Interviewer: How does a binder grip a surface where charged side chains surround exposed greasy ones? That is the problem posed by this site on TsaE, a tRNA threonylcarbamoyladenosine biosynthesis protein.

The target is: MVKETFNAKETFEAGYEMGKKALPGQIYCLNGDLGVGKTVFTQGFAKGLGIEEPVNSPTFTIIQEYHEGRLPLYHFDVYRIGDVEEMDELGYEEYFYSDGVCLIEWSTLIQEIIPDNAIEIVIEKNLEKGFDYRKITIGQEAV

The starting 65-residue minibinder is: GPREQAERTRRVRDMLVRRIAAEVEPMPGGPEILAVVRRTLRAARTRREVVRTASRLNRAIVELR

Backbone model:
């Protein structure tokens, strides 16, 4: 599925609609360059789950848990991971194979532990279509 | 066993304390905040409790910045 957005509000709304539809046990891989709008999308996603508390990328602590919404949200940011062993130390399997929802930023850095059924979300700029334009590509791979 | 679980809990606690310290030490009142972080995380008894507690602590710290 492809969505086109033309401002931050629309990018937030795209995240919101996905968060409303998220199902237990789903894993979402959110990829795109720094500053592309991953944080805005994530804030929408969390809001769609019913999370009212502030949501920020857990770049230094790797994982942030939110239990306020209709499903647990396990938000990962692996940008600064030094070694995939840090994912093992966290016990990542308890989150990836849970009944909660995982949202993983920079998942290509840990591709070897990402399940085949994870849903990939890619956010891209296209300056020919405007400074605030984003192309959001949402895939689903069967396992 | 229980000894392996305790060692894993200690390792994840130490990792998360190190990562939070890097955020906190440059802040005003950083040493005091880090002391609270260390004390609070020492009270967590399992790996899952350590991760959940660190999540709550980090969120509170972000609100201070």
């Amino acid at each position: 599925m492809v969505k086109e957005t033309f401002n931050a509000k629309e990018t937030f709304e795209a995240g919101y609609e996905m968060g409303k539809k998220a199902l237990p046990g789903q894993i979402y891989c959110l990829n795109g360059d720094l500053g592309v709008g991953k944080t805005v999308f994530t804030q929408g996603f969390a809001k769609g789950l019913g999370i009212e508390e502030p949501v920020n990328s857990p770049t230094f602590t790797i994982i942030q848990e939110y239990h306020e919404g209709r499903l647990p949200l396990y938000h990962f940011d692996v940008y600064r991971i030094g070694d995939v062993e840090e994912m093992d130390e966290l016990g990542y399997e308890e989150y990836f194979y849970s009944d909660g929802v995982c949202l993983i930023e920079w998942s290509t850095l840990i591709q070897e532990i990402i399940p085949d059924n994870a849903i990939e979300i890619v956010i891209e700029k296209n300056l020919e279509k405007g400074f605030d334009y984003r192309k959001i590509t949402i895939g689903q791979e069967a396992v | 066993g229980p000894r392996e679980q305790a060692e894993r809990t200690r390792r994840v606690r130490d990792m998360l304390v190190r990562r939070i310290a890097a955020e906190v030490e440059p802040m005003p009142g950083g040493p005091e905040i880090l002391a609270v972080v260390r004390r609070t995380l020492r009270a967590a008894r399992t790996r899952r409790e350590v991760v959940r507690t660190a999540s709550r602590l980090n969120r509170a710290i972000v609100e201070l910045r």

Designer: Binder helices 1 and 3 meet the target's Phe60 loop, a neighbouring strand and an acidic helical stretch around Leu90. Every structure and binding effect here comes from computation rather than measurement. Each design is compared with the parent, the best so far.

Interviewer: Take binder helix 3, with glutamine in place of Arg52 and asparagine in place of Val62. The arginine pairs with target Glu65, and the valine grazes target Asn56. Is binding likely to suffer?

Designer: No, it should improve, so both swaps stay. Gln52 hydrogen-bonds to Glu65, while Asn62 remains peripheral. Neither can be credited alone.

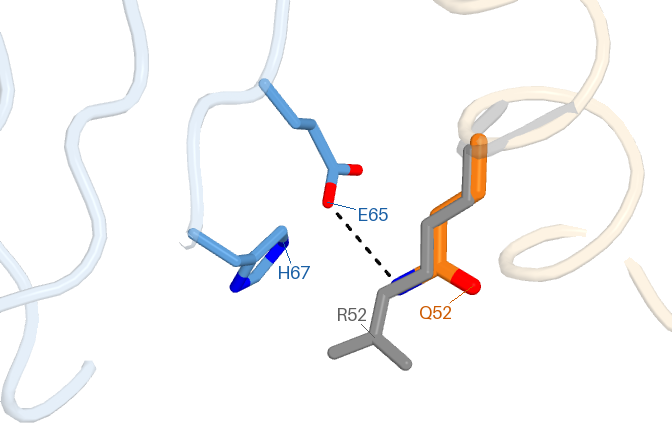
Glutamine in place of Arg52 near Glu65 and His67, with the old side chain gray, the new orange and target residues blue. These views use one predicted model apiece and draw its polar contacts as dashes; a bond that most other predictions lack is treated as absent in the text.

Interviewer: Consider lysine in place of Arg11 and tryptophan in place of Arg47, which form salt bridges to target Glu89 and Glu94 respectively. Enhancing, neutral or detrimental?

Designer: Strongly detrimental, by prediction. The binder has no reliable placement, so contacts cannot apportion blame.

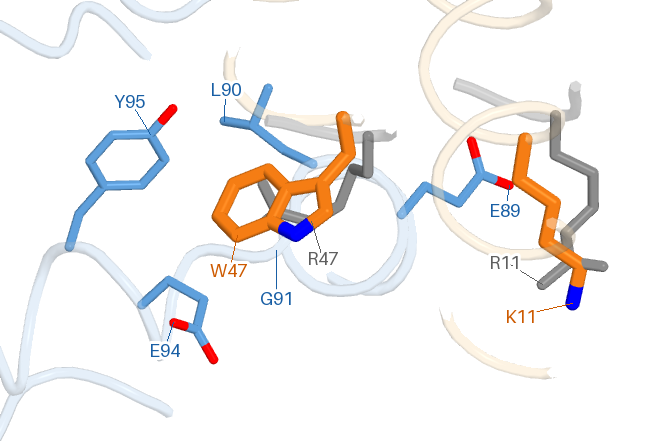
Tryptophan in place of Arg47 and lysine in place of Arg11, with target Glu89 and Glu94.

Interviewer: Try serine in place of both Glu23, which lies against target Phe60, and Arg48, which bonds to target Glu65, Glu94, Tyr74 and Tyr95. Better, worse or equivalent?

Designer: A worse binder, as modelled. Ser23 still touches Phe60, but Ser48 hardly reaches Glu65. Losing the arginine's network may be responsible, though the swaps come together.

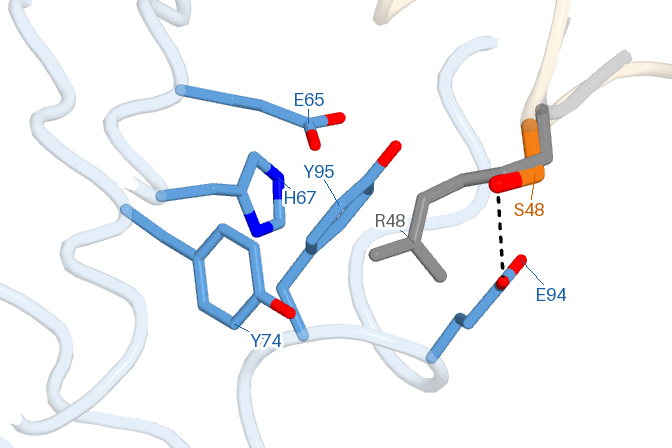
Serine in place of Arg48, with target Glu65, Tyr74, Glu94 and Tyr95.

Interviewer: Is tyrosine in place of Arg47, which touches target Gly91 and pairs with Glu94, an upgrade?

Designer: No, a large predicted downgrade. Tyrosine hydrogen-bonds to target Tyr95 and the Leu90 backbone, but these apparently cannot replace a positive charge facing Glu94.

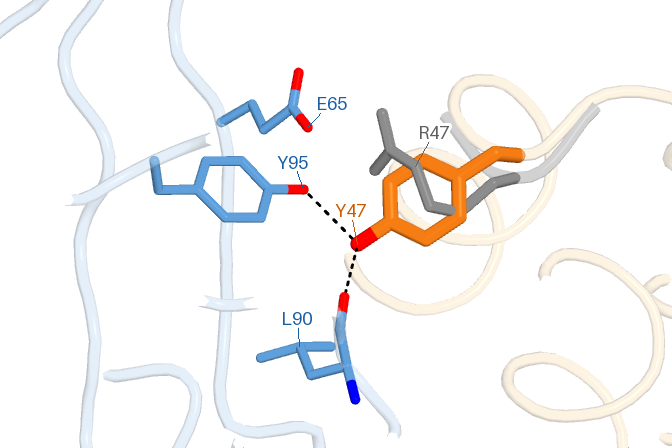
Tyrosine in place of Arg47 near target Leu90 and Tyr95, with the old binder overlaid on the new pose.

Interviewer: Binder Asn58 hydrogen-bonds to target Thr61 and Gln64. Would histidine in its place hurt?

Designer: No, it is expected to help, and this becomes the parent. Histidine keeps both bonds and also rests against target Pro58 and Phe60, so its ring probably adds packing without sacrificing polarity. Binder Glu23 also gains a salt bridge to target Arg80.

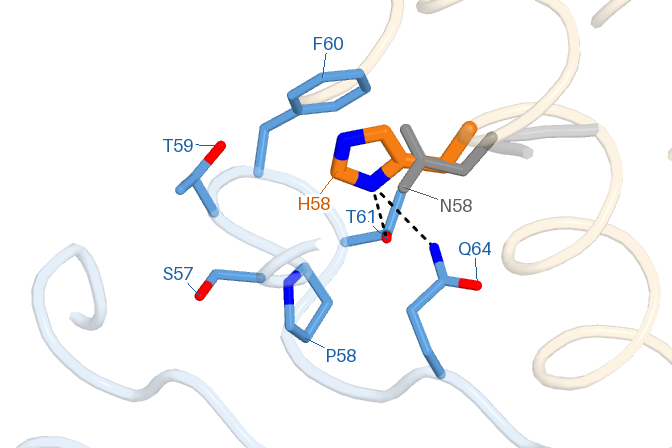
Histidine in place of Asn58, with target Pro58, Phe60, Thr61 and Gln64.

Interviewer: Classify methionine in place of Arg47, which now contacts target Leu90, Gly91, Glu94 and the Asp88 backbone.

Designer: Highly detrimental in the model. Methionine keeps only the Leu90 contact. As with tyrosine, the missing charge is a likely cause.

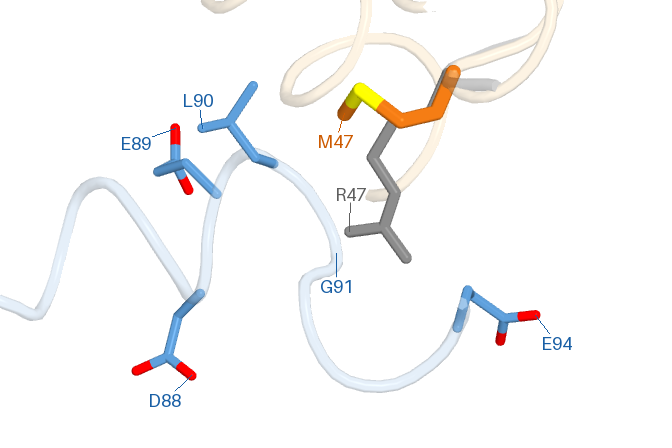
Methionine in place of Arg47, with target Asp88, Leu90 and Glu94.

Interviewer: On helix 1, Val12 sits against target Glu89 and Leu90. How does alanine in its place compare?

Designer: It is a better predicted binder and is carried forward. Alanine only brushes Glu89, while binder Met15 gains contact with that residue. Perhaps a smaller side chain lets the helix settle more comfortably.

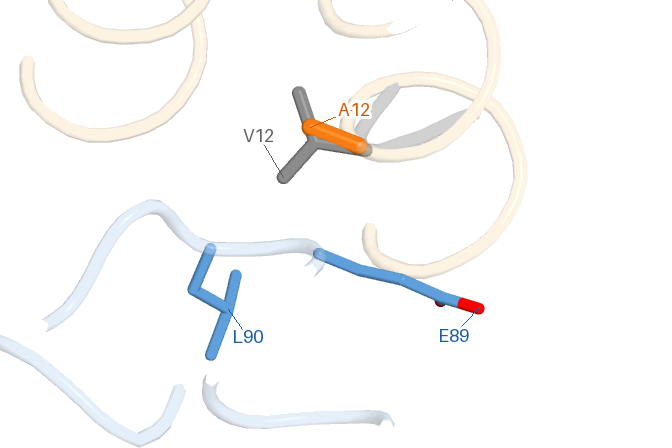
Alanine in place of Val12, with target Glu89 and Leu90.

Interviewer: Is asparagine in place of His58, which lies along target Pro58, Phe60 and Thr61, an improvement?

Designer: No, predicted binding falls sharply. Asparagine contacts Thr61 and Gln64 but leaves Pro58 and Phe60, suggesting that the ring's packing matters.

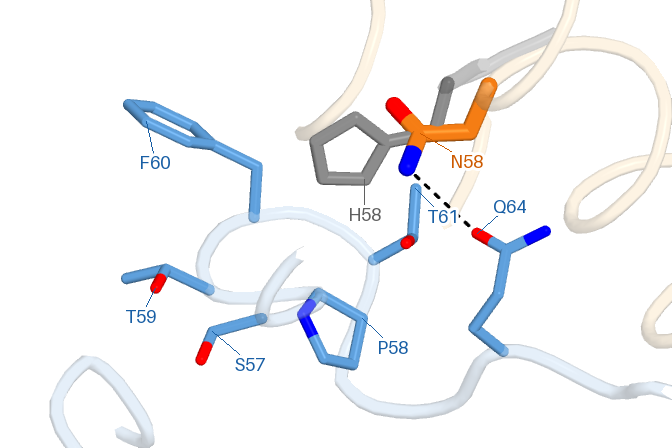
Asparagine in place of His58, with target Pro58, Phe60, Thr61 and Gln64.

Interviewer: Binder Arg19 lies across target Phe60 and Ile62 and pairs with Glu86. Is aspartate in its place likely to hurt?

Designer: Yes, probably severely. No dependable pose emerges. A short, negative side chain would presumably lose the packing and repel Glu86.

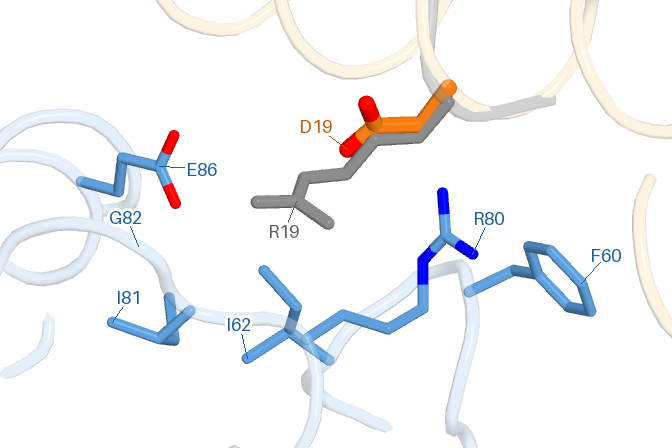
Aspartate in place of Arg19, with target Phe60, Ile62 and Glu86.

Interviewer: How would you class isoleucine in place of Glu23, which touches target Phe60 and pairs with Arg80?

Designer: Very detrimental to computed affinity. Isoleucine touches Phe60 but cannot pair with Arg80, and binder Ile20 and His58 lose their Phe60 contacts. The charge may help hold this edge in position.

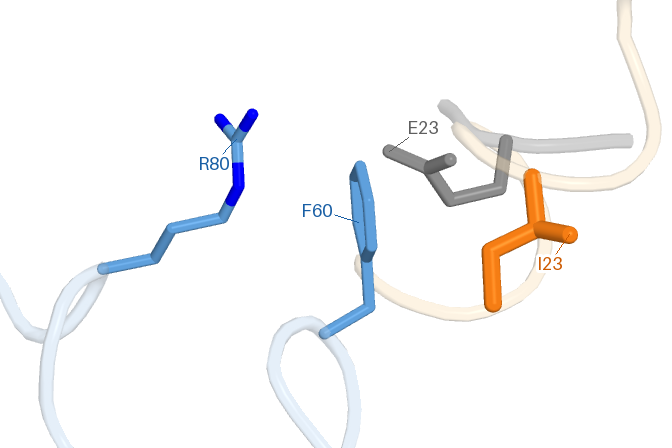
Isoleucine in place of Glu23, with target Phe60 and Arg80.

Interviewer: And phenylalanine in place of Glu23, facing the same partners: better, worse or equivalent?

Designer: Worse, by prediction, though less drastically. The ring meets Phe60, but the same salt bridge and neighbouring contacts disappear. Hydrophobic contact seems a poor trade for the acid.

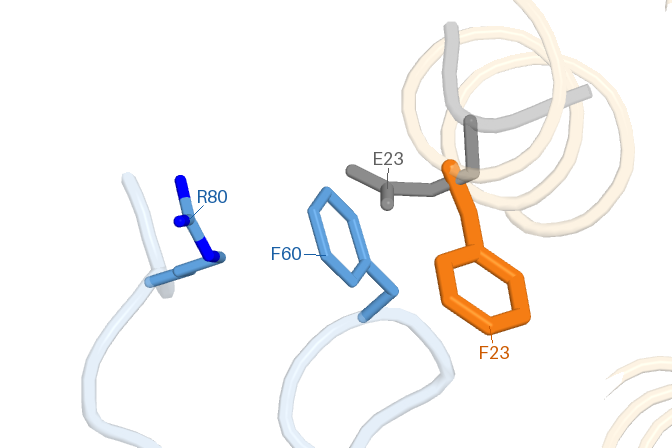
Phenylalanine in place of Glu23, with target Phe60 and Arg80.

Interviewer: In this parent, Arg59 hydrogen-bonds to target Gln64 and the Glu65 backbone. Is lysine in its place an upgrade?

Designer: Yes, a predicted upgrade, and it joins the parent. Lysine keeps the backbone bond, lies against target Gln64 and Tyr66, and forms a salt bridge with Glu53. The charge is unchanged, so its slimmer tip may simply fit better.

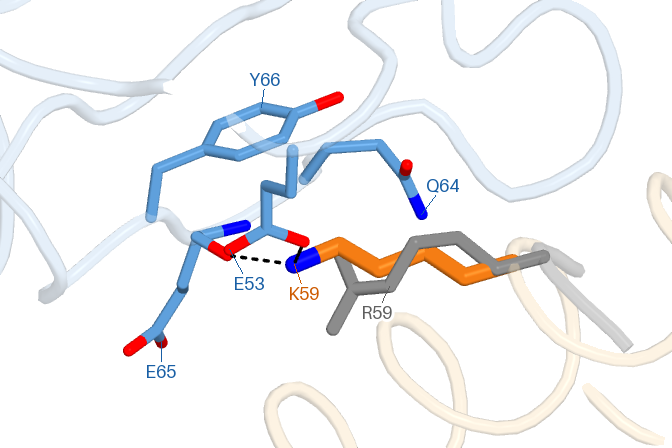
Lysine in place of Arg59, with target Glu53, Gln64, Glu65 and Tyr66.

Interviewer: Would methionine in place of Ala12, which just grazes target Glu89, weaken the interaction?

Designer: Yes, greatly, according to the model. Met12 reaches target Leu90 and makes a backbone hydrogen bond with Glu89, but binder Leu16 loses Leu90 and Arg47 loses Asp88. Bulk here seems to displace the neighbours, consistent with alanine outdoing valine.

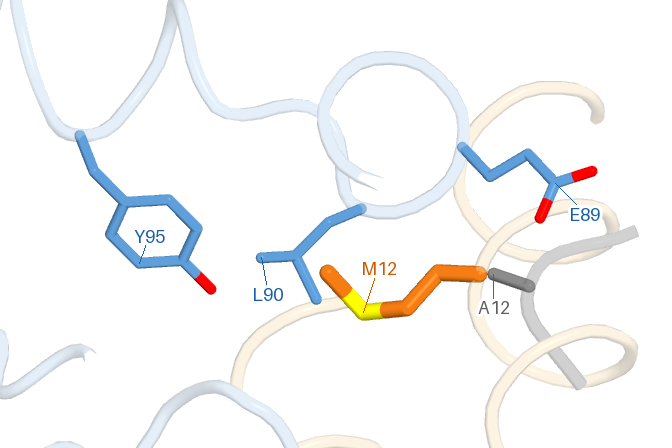
Methionine in place of Ala12, with target Glu89 and Leu90.

Interviewer: Binder Ala54 has only a glancing contact with target Thr61. Classify lysine in its place.

Designer: Markedly detrimental, as computed. Lysine hydrogen-bonds to target Thr61, Gln64 and the Ile63 backbone, yet binder Ile20, Glu23 and Arg47 all lose contacts. Accommodating the long side chain probably shifts the binder.

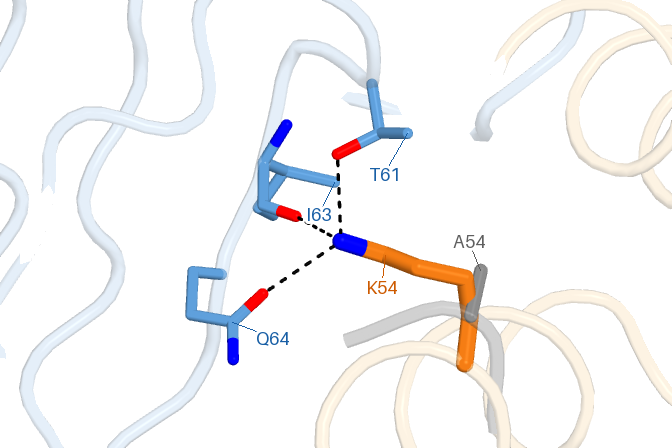
Lysine in place of Ala54, with target Thr61, Ile63 and Gln64.

Interviewer: Evaluate isoleucine in place of Lys59, which contacts target Glu53, Gln64, Glu65 and Tyr66.

Designer: A weaker binder is expected. Isoleucine retains only Gln64, presumably lacking the reach and charged tip needed for the rest.

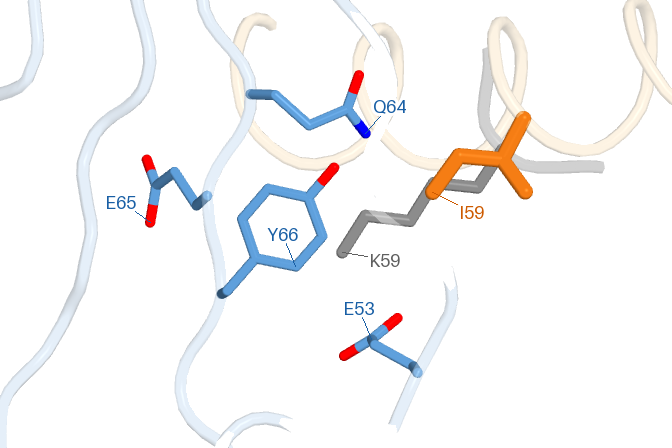
Isoleucine in place of Lys59, with target Glu53, Gln64, Glu65 and Tyr66.

Interviewer: Take asparagine in place of Met15, which rests on target Glu86, Glu89 and Leu90, and tryptophan in place of Arg48, with its network of glutamates and tyrosines. An upgrade?

Designer: No, a steep predicted downgrade. Asn15 just hydrogen-bonds to Glu89. Trp48 lies against target Tyr74, Glu94 and Tyr95 but forms no salt bridges. Either loss could be responsible.

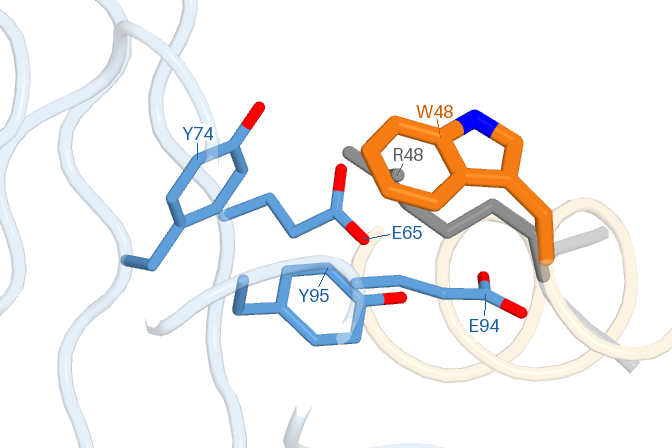
Tryptophan in place of Arg48, with target Glu65, Tyr74, Glu94 and Tyr95.

Interviewer: With Lys59 present, His58 touches target Pro58, Phe60, Thr61 and Gln64. Does asparagine in its place hurt?

Designer: Yes, it likely does, though less than before. Asparagine bonds to Thr61 and Gln64, but the Pro58 and Phe60 contacts go, as does binder Glu23's salt bridge. That again points to the ring.

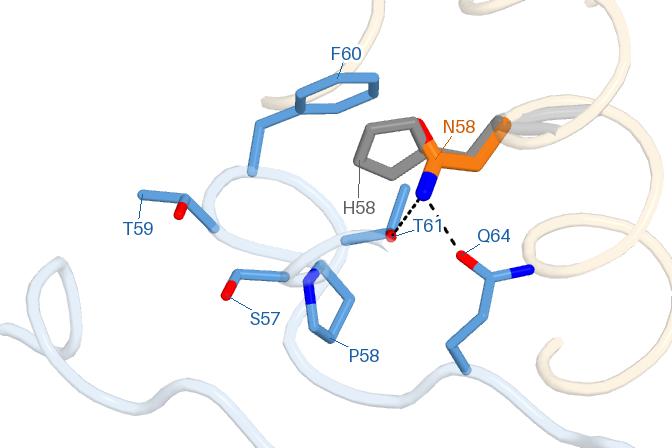
Asparagine in place of His58 in the Lys59 parent, with target Pro58, Phe60, Thr61 and Gln64.

Interviewer: Which design is best overall?

Designer: The one carrying Ala12, Gln52, His58, Lys59 and Asn62. It is predicted to bind far better than the start, with a confidently modelled interface.

Its sequence is: GPREQAERTRRARDMLVRRIAAEVEPMPGGPEILAVVRRTLRAARTRREVVQTASRLHKAINELR

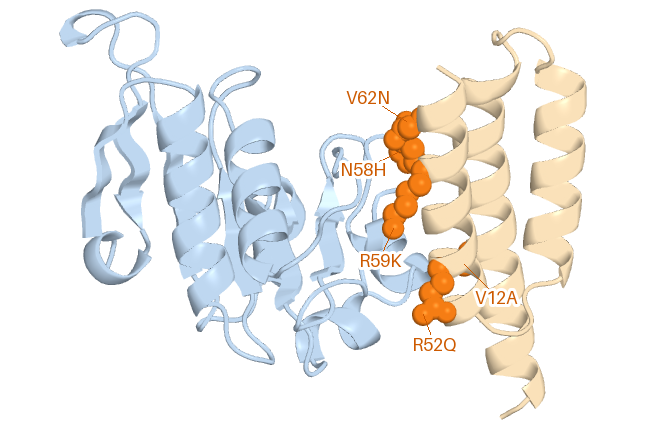
The final complex, with the target pale blue, the binder pale orange and side chains that differ from the start as orange spheres.

Interviewer: What does this target want from a binder?

Designer: The predictions favor well-placed charges around a snug nonpolar centre. Binder Arg19, Arg47 and Lys59 face target Glu86, Glu94 and Glu53, while binder Glu23 meets target Arg80. Binder His58 supplies a polar ring for the Phe60 loop.

Binder Met15, Leu16, Ile20 and Val51 cover target Leu90, Phe60 and their neighbours, and Arg48, Gln52 and Ser55 bond around target Glu65, though none of these is swapped alone.

The predictions argue against an acid at binder position 19, hydrophobic replacements at 23, 47 and 59, and long side chains at 12 and 54, where new contacts come at the expense of existing ones.